# Fitting a helical minibinder to prostate and testis expressed protein 2

This site on metatherian prostate and testis expressed protein 2 mixes aromatic and aliphatic side chains with lysines, glutamates and histidines. A binder has to cover the greasy patches without stripping water from polar groups and leaving them unpaired.

Target sequence: MDKMFLLGLSLFCLLQGGEPKLGKRTKEIVCSTCEIFKKGSCLEGEGACITKVYKGCRSQSFYTYSKEIEGWGYTHAKLECVEKCGEPVVFHPWYRLVNICCSNKNQCNMGYSLA

Starting 83-residue binder: DRLRIIIRRILREVFRRMRRTRSRREIIRIGGEGIERIVRIIRRAERREERRGRLNDRVERELIRILIRAMQRIDIVIEALLN

In silico complex, binder last:
């Protein structure tokens, strides 16, 4: 049983700004939802969801390959509440996903890159 | 409309080619070629509407929706062929 990971988690909790936030597990945050988000606006599926701060909001950006630019071009983003963020980059043969998550303020996933 | 007809024709061709091989690598390659063609067609349509001053949120939504549906259809067919 190699639980060095558990010891690291305990130390991490102690270093988290010195505030043992047991109430953080119950604190809520509002995330934006959107099926097709582009150029700062929601083109389809605009809405909101409520989740816990420890779960967070996600902005999932989609990129497709284009021979015209010989690279990966941005198409749109999906905004949602998540249970966990997942991999920061997901590689698929013809698309790539970039996942960015936040929980620092309501609807942070809509304008995350503004910070 | 006409864009959806063209893309539906491309998808039909892509699926026909996929069924003619049993190689996982070749099936994925065919899918990638199909998606690249569709992306090219959609981006050209987007630029054309932009030049004409007709690119609004409704048009862009429909173009992106078509792309998403094409990717989903290819993923479904590939999963069916490989499982």
């Amino acid at each position: 049983m190699d639980k060095m990971f558990l010891l690291g988690l305990s130390l991490f909790c102690l270093l988290q700004g010195g505030e043992p936030k047991l109430g953080k597990r119950t604190k809520e945050i509002v995330c934006s939802t959107c099926e097709i988000f582009k150029k700062g606006s929601c083109l389809e599926g605009e809405g909101a969801c409520i989740t816990k701060v420890y779960k967070g909001c996600r902005s999932q950006s989609f990129y497709t390959y284009s021979k015209e630019i010989e690279g990966w071009g941005y198409t749109h983003a999906k905004l949602e509440c998540v249970e966990k963020c997942g991999e920061p980059v997901v590689f698929h043969p013809w698309y790539r996903l970039v996942n960015i998550c936040c929980s620092n303020k309501n609807q942070c996933n809509m304008g995350y890159s503004l910070a | 409309d006409r864009l959806r007809i063209i893309i539906r024709r491309i998808l039909r061709e892509v699926f026909r080619r996929m069924r003619r091989t049993r190689s996982r690598r070749e099936i994925i390659r065919i899918g990638g070629e199909g998606i690249e063609r569709i992306v090219r067609i959609i981006r050209r349509a987007e630029r054309r509407e932009e030049r004409r001053g007709r690119l609004n949120d409704r048009v862009e939504r429909e173009l992106i929706r078509i792309l998403i549906r094409a990717m989903q259809r290819i993923d479904i067919v590939i999963e069916a062929l490989l499982n």

All structures and binding effects here are computed predictions, with no experimental measurement behind them. Each variant is built on the running best, initially the starting binder, and compared with it.

## 1. Glu36Phe and Ile64Thr

Together, Glu36Phe and Ile64Thr score below the starting binder. On helix 2, Glu36 lies against target Lys67, which phenylalanine only grazes. On helix 3, threonine keeps isoleucine's contacts with target Ile36 and His76 and adds a hydrogen bond to Lys38. Binder Arg40 and Glu60 lose their packing against target Glu68 and Leu43, respectively. Neither replacement can be blamed alone.

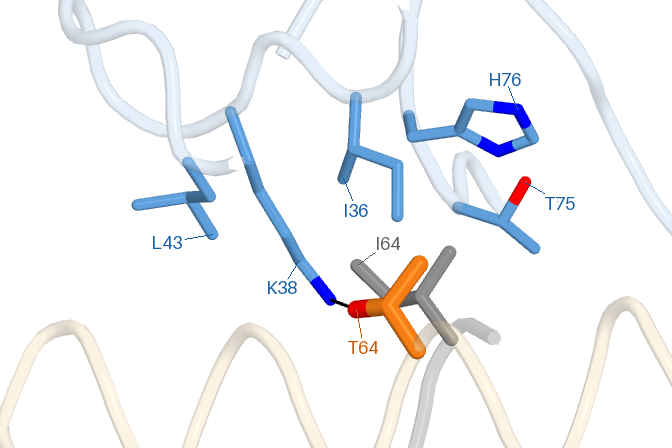
Ile64Thr, with the old side chain gray and the new one orange, beside target Ile36, Lys38 and His76 in blue. These views use one predicted model apiece and draw its polar contacts as dashes; the text counts only contacts that most of the models share.

## 2. Asp75Asn

Asp75Asn is predicted to be very damaging. The helix 3 aspartate only brushes target His92, Trp94 and Tyr95, yet the variant cannot be placed reliably on the target. The negative charge may matter, but such faint contacts do not explain the loss.

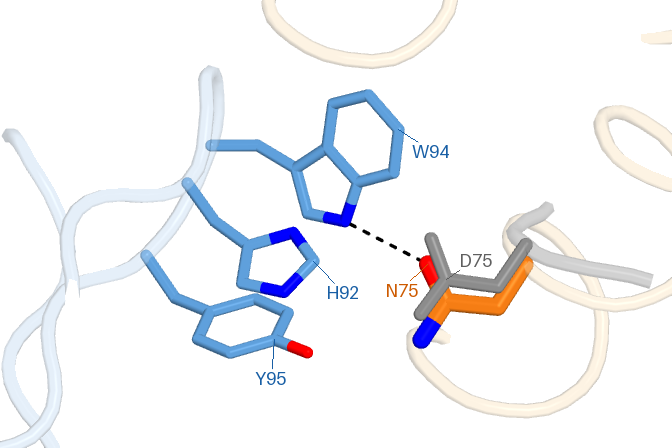
Asp75Asn near target His92, Trp94 and Tyr95.

## 3. Arg43Lys and Arg47Tyr

The helix 2 pair Arg43Lys and Arg47Tyr is predicted to be harmful. Position 43 trades glancing contact with target Ser66 and Ile69 for an equally faint one with Tyr74. Tyrosine gives up Arg47's salt bridge to target Glu68 and finds no lasting partner. Either change could be responsible.

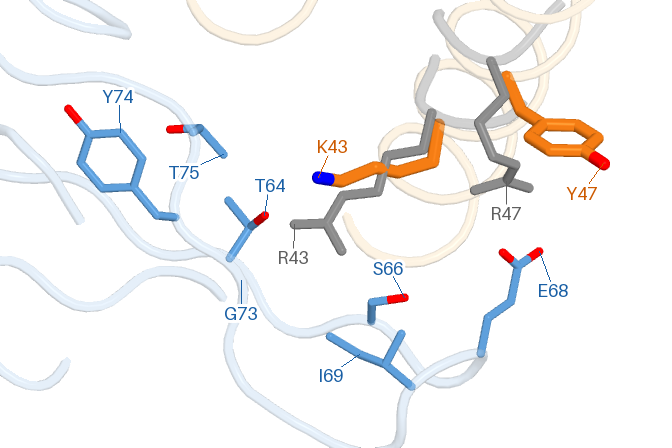
Arg43Lys and Arg47Tyr with target Ser66, Glu68, Ile69 and Tyr74.

## 4. Arg40Asp

Arg40Asp scores far above the starting binder and becomes the running best. Like arginine, this helix 2 aspartate rests against target Glu68, but it also hydrogen-bonds to Ser66. Binder Glu36 gains contact with target Tyr65, and binder Val39 with target Ser66. The short hydrogen-bond acceptor probably allows a closer fit, outweighing repulsion from the nearby glutamate.

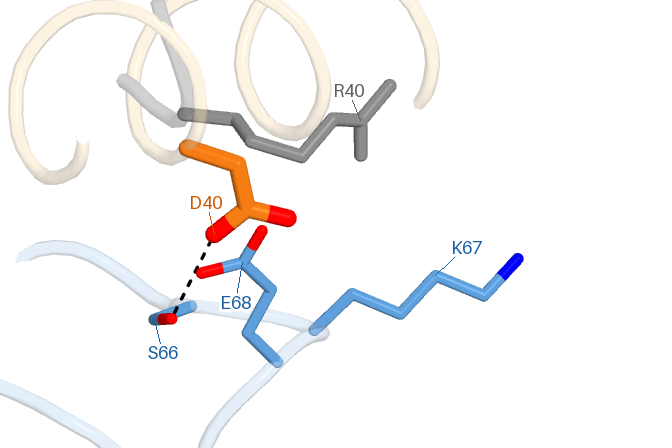
Arg40Asp beside target Ser66, Lys67 and Glu68.

## 5. Ile64Thr and Ile78Val

Combining Ile64Thr with Ile78Val is predicted to be advantageous, and both join Arg40Asp in the running best. Threonine's hydroxyl again adds a bond to target Lys38 while contact with Ile36 and His76 persists. Farther along helix 3, the smaller valine still meets target Trp94.

Binder Asp40 gains a hydrogen bond to the target's Glu68 backbone, binder Glu46 a salt bridge to target Lys39, and binder Asp75 a hydrogen bond to target Trp94. The credit belongs to the pair, especially as Ile64Thr also appears in the lower-scoring variant 1.

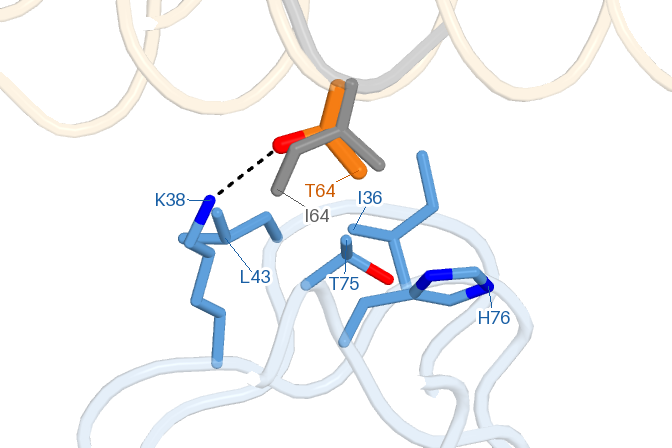
Ile64Thr among target Ile36, Lys38 and His76.

## 6. Glu60Asp and Asp75Asn

With Glu60Asp and Asp75Asn, the binder scores below the running best. The shorter acid at helix 3 position 60 retains contact with target Leu43 and salt bridges to Lys38 and Lys39. Asn75 still bonds to target His92 but no longer to Trp94. Hydrogen bonds from binder Asp40 to the target's Glu68 backbone and from binder Arg43 to target Ser66 also disappear. Variant 2 makes asparagine the likelier cause.

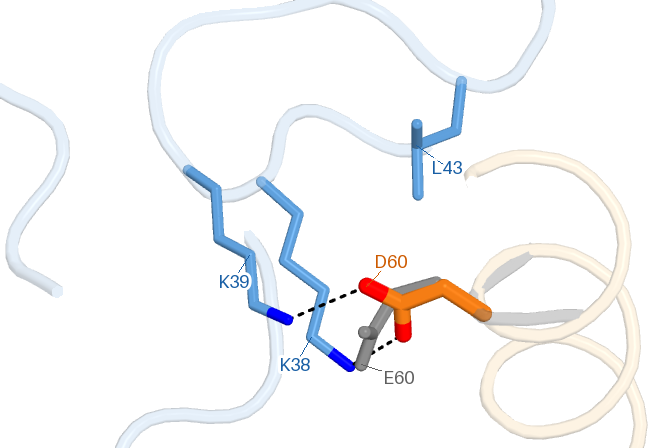
Glu60Asp facing target Lys38, Lys39 and Leu43.

## 7. Asp75Val

The replacement Asp75Val is predicted to be harmful. Valine leans against target Trp94 but cannot make aspartate's hydrogen bonds to that residue and His92. A new bond from the backbone of binder Ile28 to target Trp94 apparently fails to compensate.

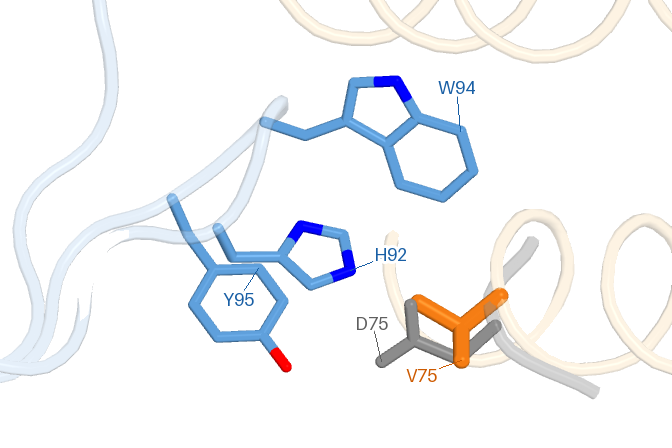
Asp75Val alongside target His92, Trp94 and Tyr95.

## 8. Gly31Ala

Gly31Ala is predicted to be tolerated, scoring about level with the running best, and is not kept. The added methyl on helix 2 turns a marginal approach to target Trp94 into a packing contact, with no evident benefit.

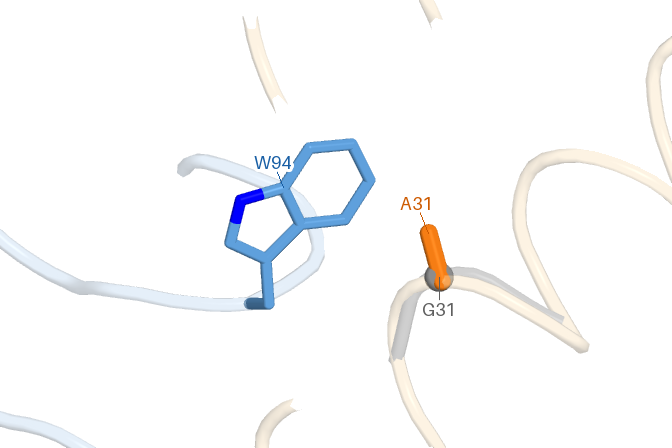
Gly31Ala next to target Trp94.

## 9. Asp40Asn and Arg43Ser

The variant carrying Asp40Asn and Arg43Ser scores far below the running best. Asp40 hydrogen-bonds to target Ser66 and the backbone of Lys67 and Glu68, whereas asparagine hardly reaches them. Arg43 bonds to target Ser66 and lies against Ile69, whereas serine holds no stable contact. Losing this network plausibly explains the drop, though each replacement's share is unknown.

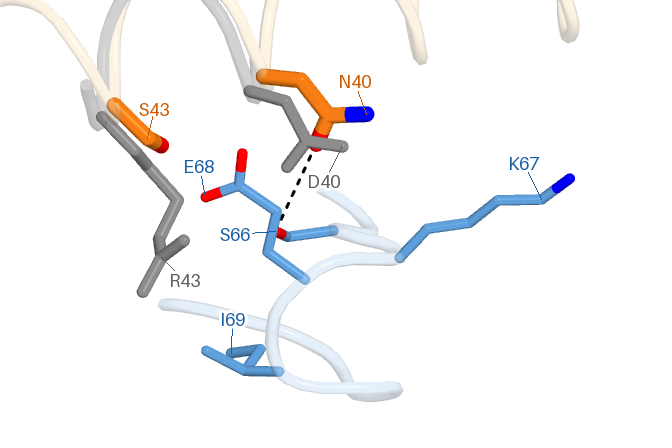
Asp40Asn and Arg43Ser opposite target Ser66, Lys67, Glu68 and Ile69.

## 10. Gly32Ala

Gly32Ala is predicted to be harmless but brings no gain, so glycine stays. This helix 2 position skims target Trp94, and even alanine remains at the fringe of Pro93 and Trp94.

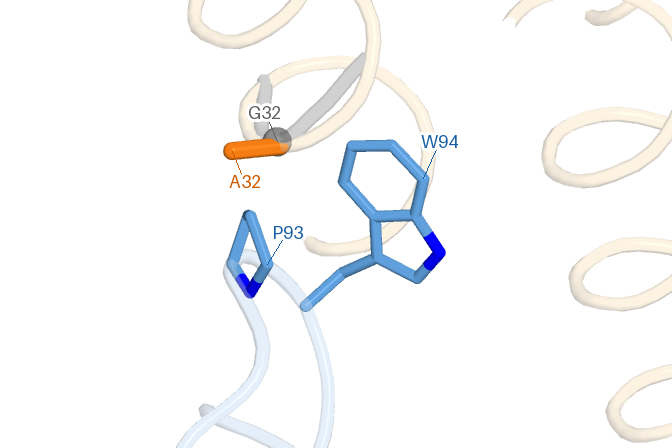
Gly32Ala near target Pro93 and Trp94.

## 11. Gly31Ala and Asp57Asn

Pairing Gly31Ala with Asp57Asn scores about level with the running best, which stands. Alanine again fits against target Trp94. On helix 3, asparagine contacts target Leu43 just as aspartate does, suggesting that this contact needs no charge.

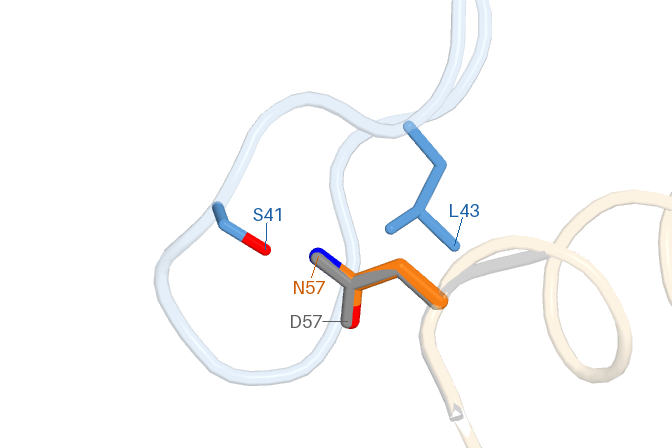
Asp57Asn beside target Ser41 and Leu43.

## 12. Asp40Lys and Ile68Tyr

Asp40Lys with Ile68Tyr is predicted to be severely damaging, and no dependable bound arrangement emerges. Lysine cannot accept the hydrogen bonds that Asp40 receives, and tyrosine may be too bulky where Ile68, on helix 3, meets target Ile36 and His76. Both explanations are inferences from the old contacts.

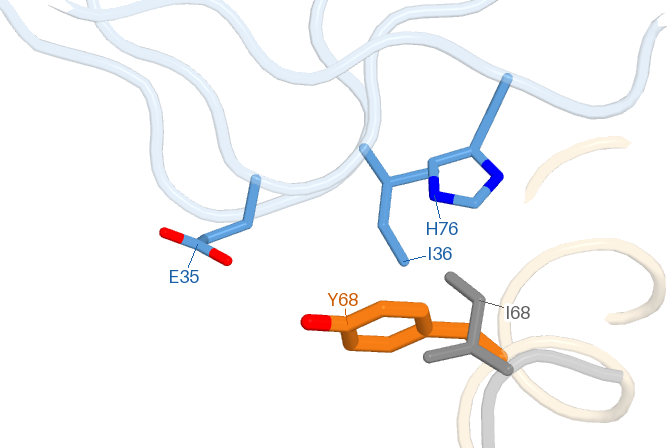
Ile68Tyr with target Glu35, Ile36 and His76.

## 13. Glu60Asp and Met71Ile

Glu60Asp plus Met71Ile is predicted to be tolerated, without displacing the running best. Asp60 preserves the salt bridges to target Lys38 and Lys39. On helix 3, isoleucine keeps methionine's contact with target Tyr95 but not with target Thr64. As in variant 6, binder Glu46 switches from target Lys39 to Lys38, and binder Asp40 loses its bond to the target's Glu68 backbone. The level result here further implicates Asp75Asn in that earlier decline.

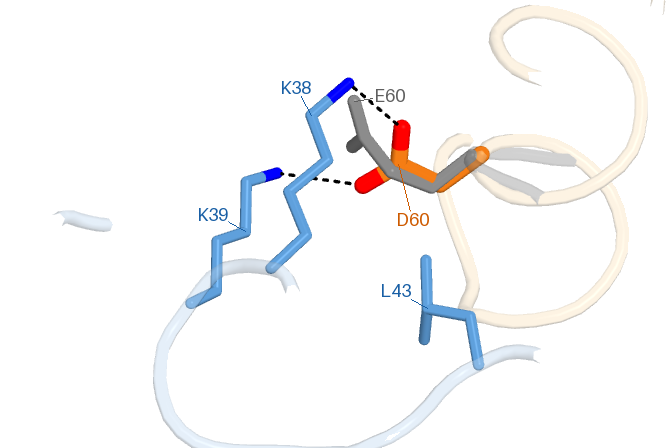
Glu60Asp near target Lys38, Lys39 and Leu43.

## 14. Met71Ile

On its own, Met71Ile scores about the same as the running best and is not adopted. Contact with target Tyr95 again survives, so methionine's extra reach to target Thr64 seems dispensable.

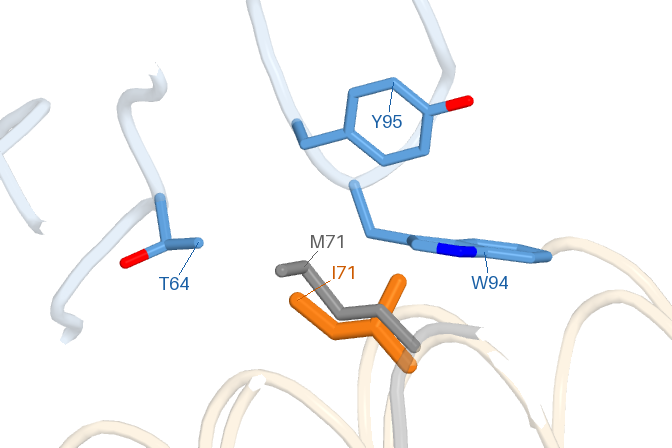
Met71Ile among target Thr64, Trp94 and Tyr95.

## 15. Glu36Phe and Arg47Asn

The combination of Glu36Phe and Arg47Asn is predicted to be harmless, leaving the running best unchanged. Phenylalanine extends glutamate's contact with target Tyr65 to Lys67 and Trp94, while asparagine forfeits the salt bridge to target Glu68. A gain may offset a loss, or both may matter little.

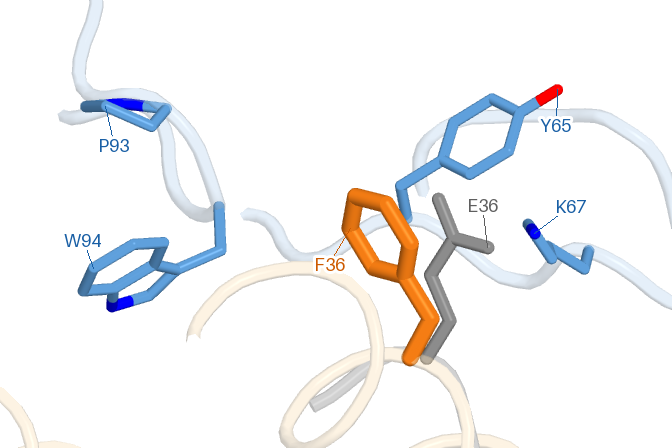
Glu36Phe beside target Tyr65, Lys67 and Trp94.

## 16. Thr64Gln

Thr64Gln in the binder scores below the running best. Glutamine touches target Ile36 and Lys38 but lacks threonine's hydrogen bond to Lys38 and its contact with His76. Binder Arg43 also loses its bond to target Ser66. A compact, branched side chain seems to suit this spot better than a long polar one.

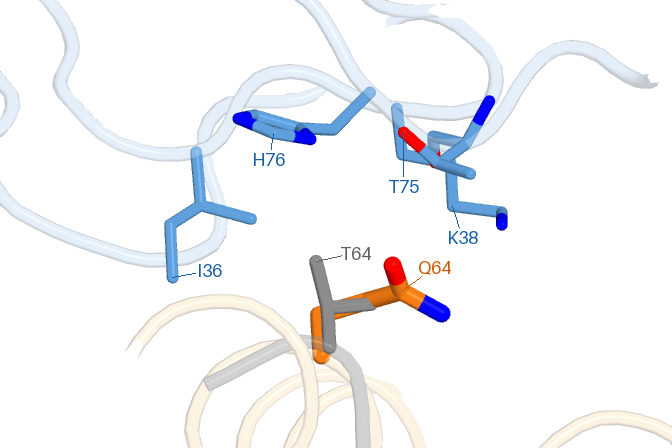
Thr64Gln facing target Ile36, Lys38 and His76.

## 17. Leu55Met and Leu67Phe

Leu55Met together with Leu67Phe is predicted to be damaging. In a binder loop, methionine loses leucine's faint contact with target Lys39. On helix 3, phenylalanine keeps contact with target Thr75 and reaches target Thr64, which binder Val39 no longer touches. Binder Asp40 loses its bonds to the target backbone, although binder Glu46 and Glu50 gain salt bridges to target Lys38 and Lys39, respectively. The larger ring may nudge helix 2 aside, but it is not tested alone.

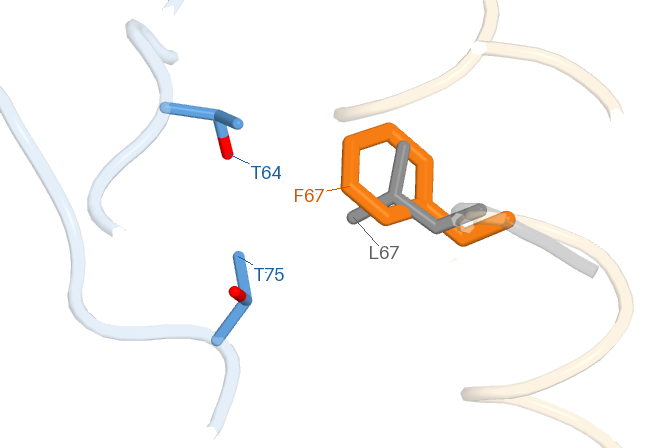
Leu67Phe next to target Thr64 and Thr75.

## The resulting binder

The overall best is variant 5, carrying Arg40Asp, Ile64Thr and Ile78Val. It scores far above the start, and its interface is predicted with confidence.

Final sequence: DRLRIIIRRILREVFRRMRRTRSRREIIRIGGEGIERIVDIIRRAERREERRGRLNDRVERELTRILIRAMQRIDIVVEALLN

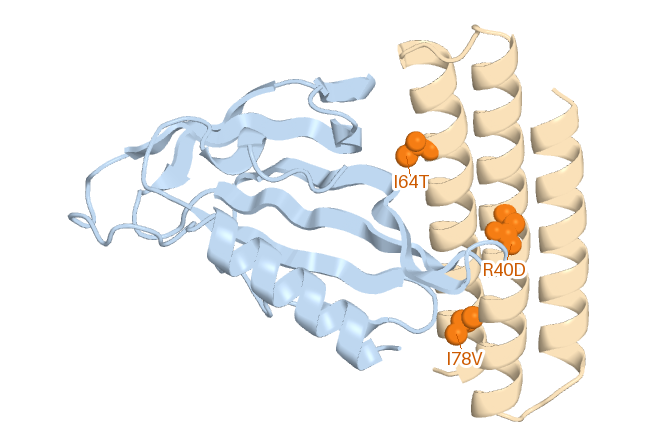
The whole final complex, with the target pale blue, the binder pale orange and the replaced side chains as orange spheres.

## What this target wants

The predictions favor aspartate at binder positions 40 and 75. Asp40 bonds to target Ser66 and the neighboring loop backbone, with binder Arg43 also engaging that serine, while Asp75 bonds to target His92 and Trp94.

The modelled interface also rests on nonpolar side chains: binder Ile35, Ile74 and Val78 surround target Trp94, and binder Leu67 and Ile68 cover target Thr75, Ile36 and His76. Compact threonine suits binder position 64, and either acid at 60 pairs with target Lys38 and Lys39. Binder positions 31, 32, 57 and 71 accept conservative changes without gain.

The predictions argue against asparagine or valine at binder position 75 and glutamine at 64. Arginine at 40 is far inferior to aspartate, despite the target glutamate nearby. With less certainty, because the evidence comes from paired replacements, they also discourage asparagine or lysine at 40, replacing Arg43, and aromatic rings at 67 or 68.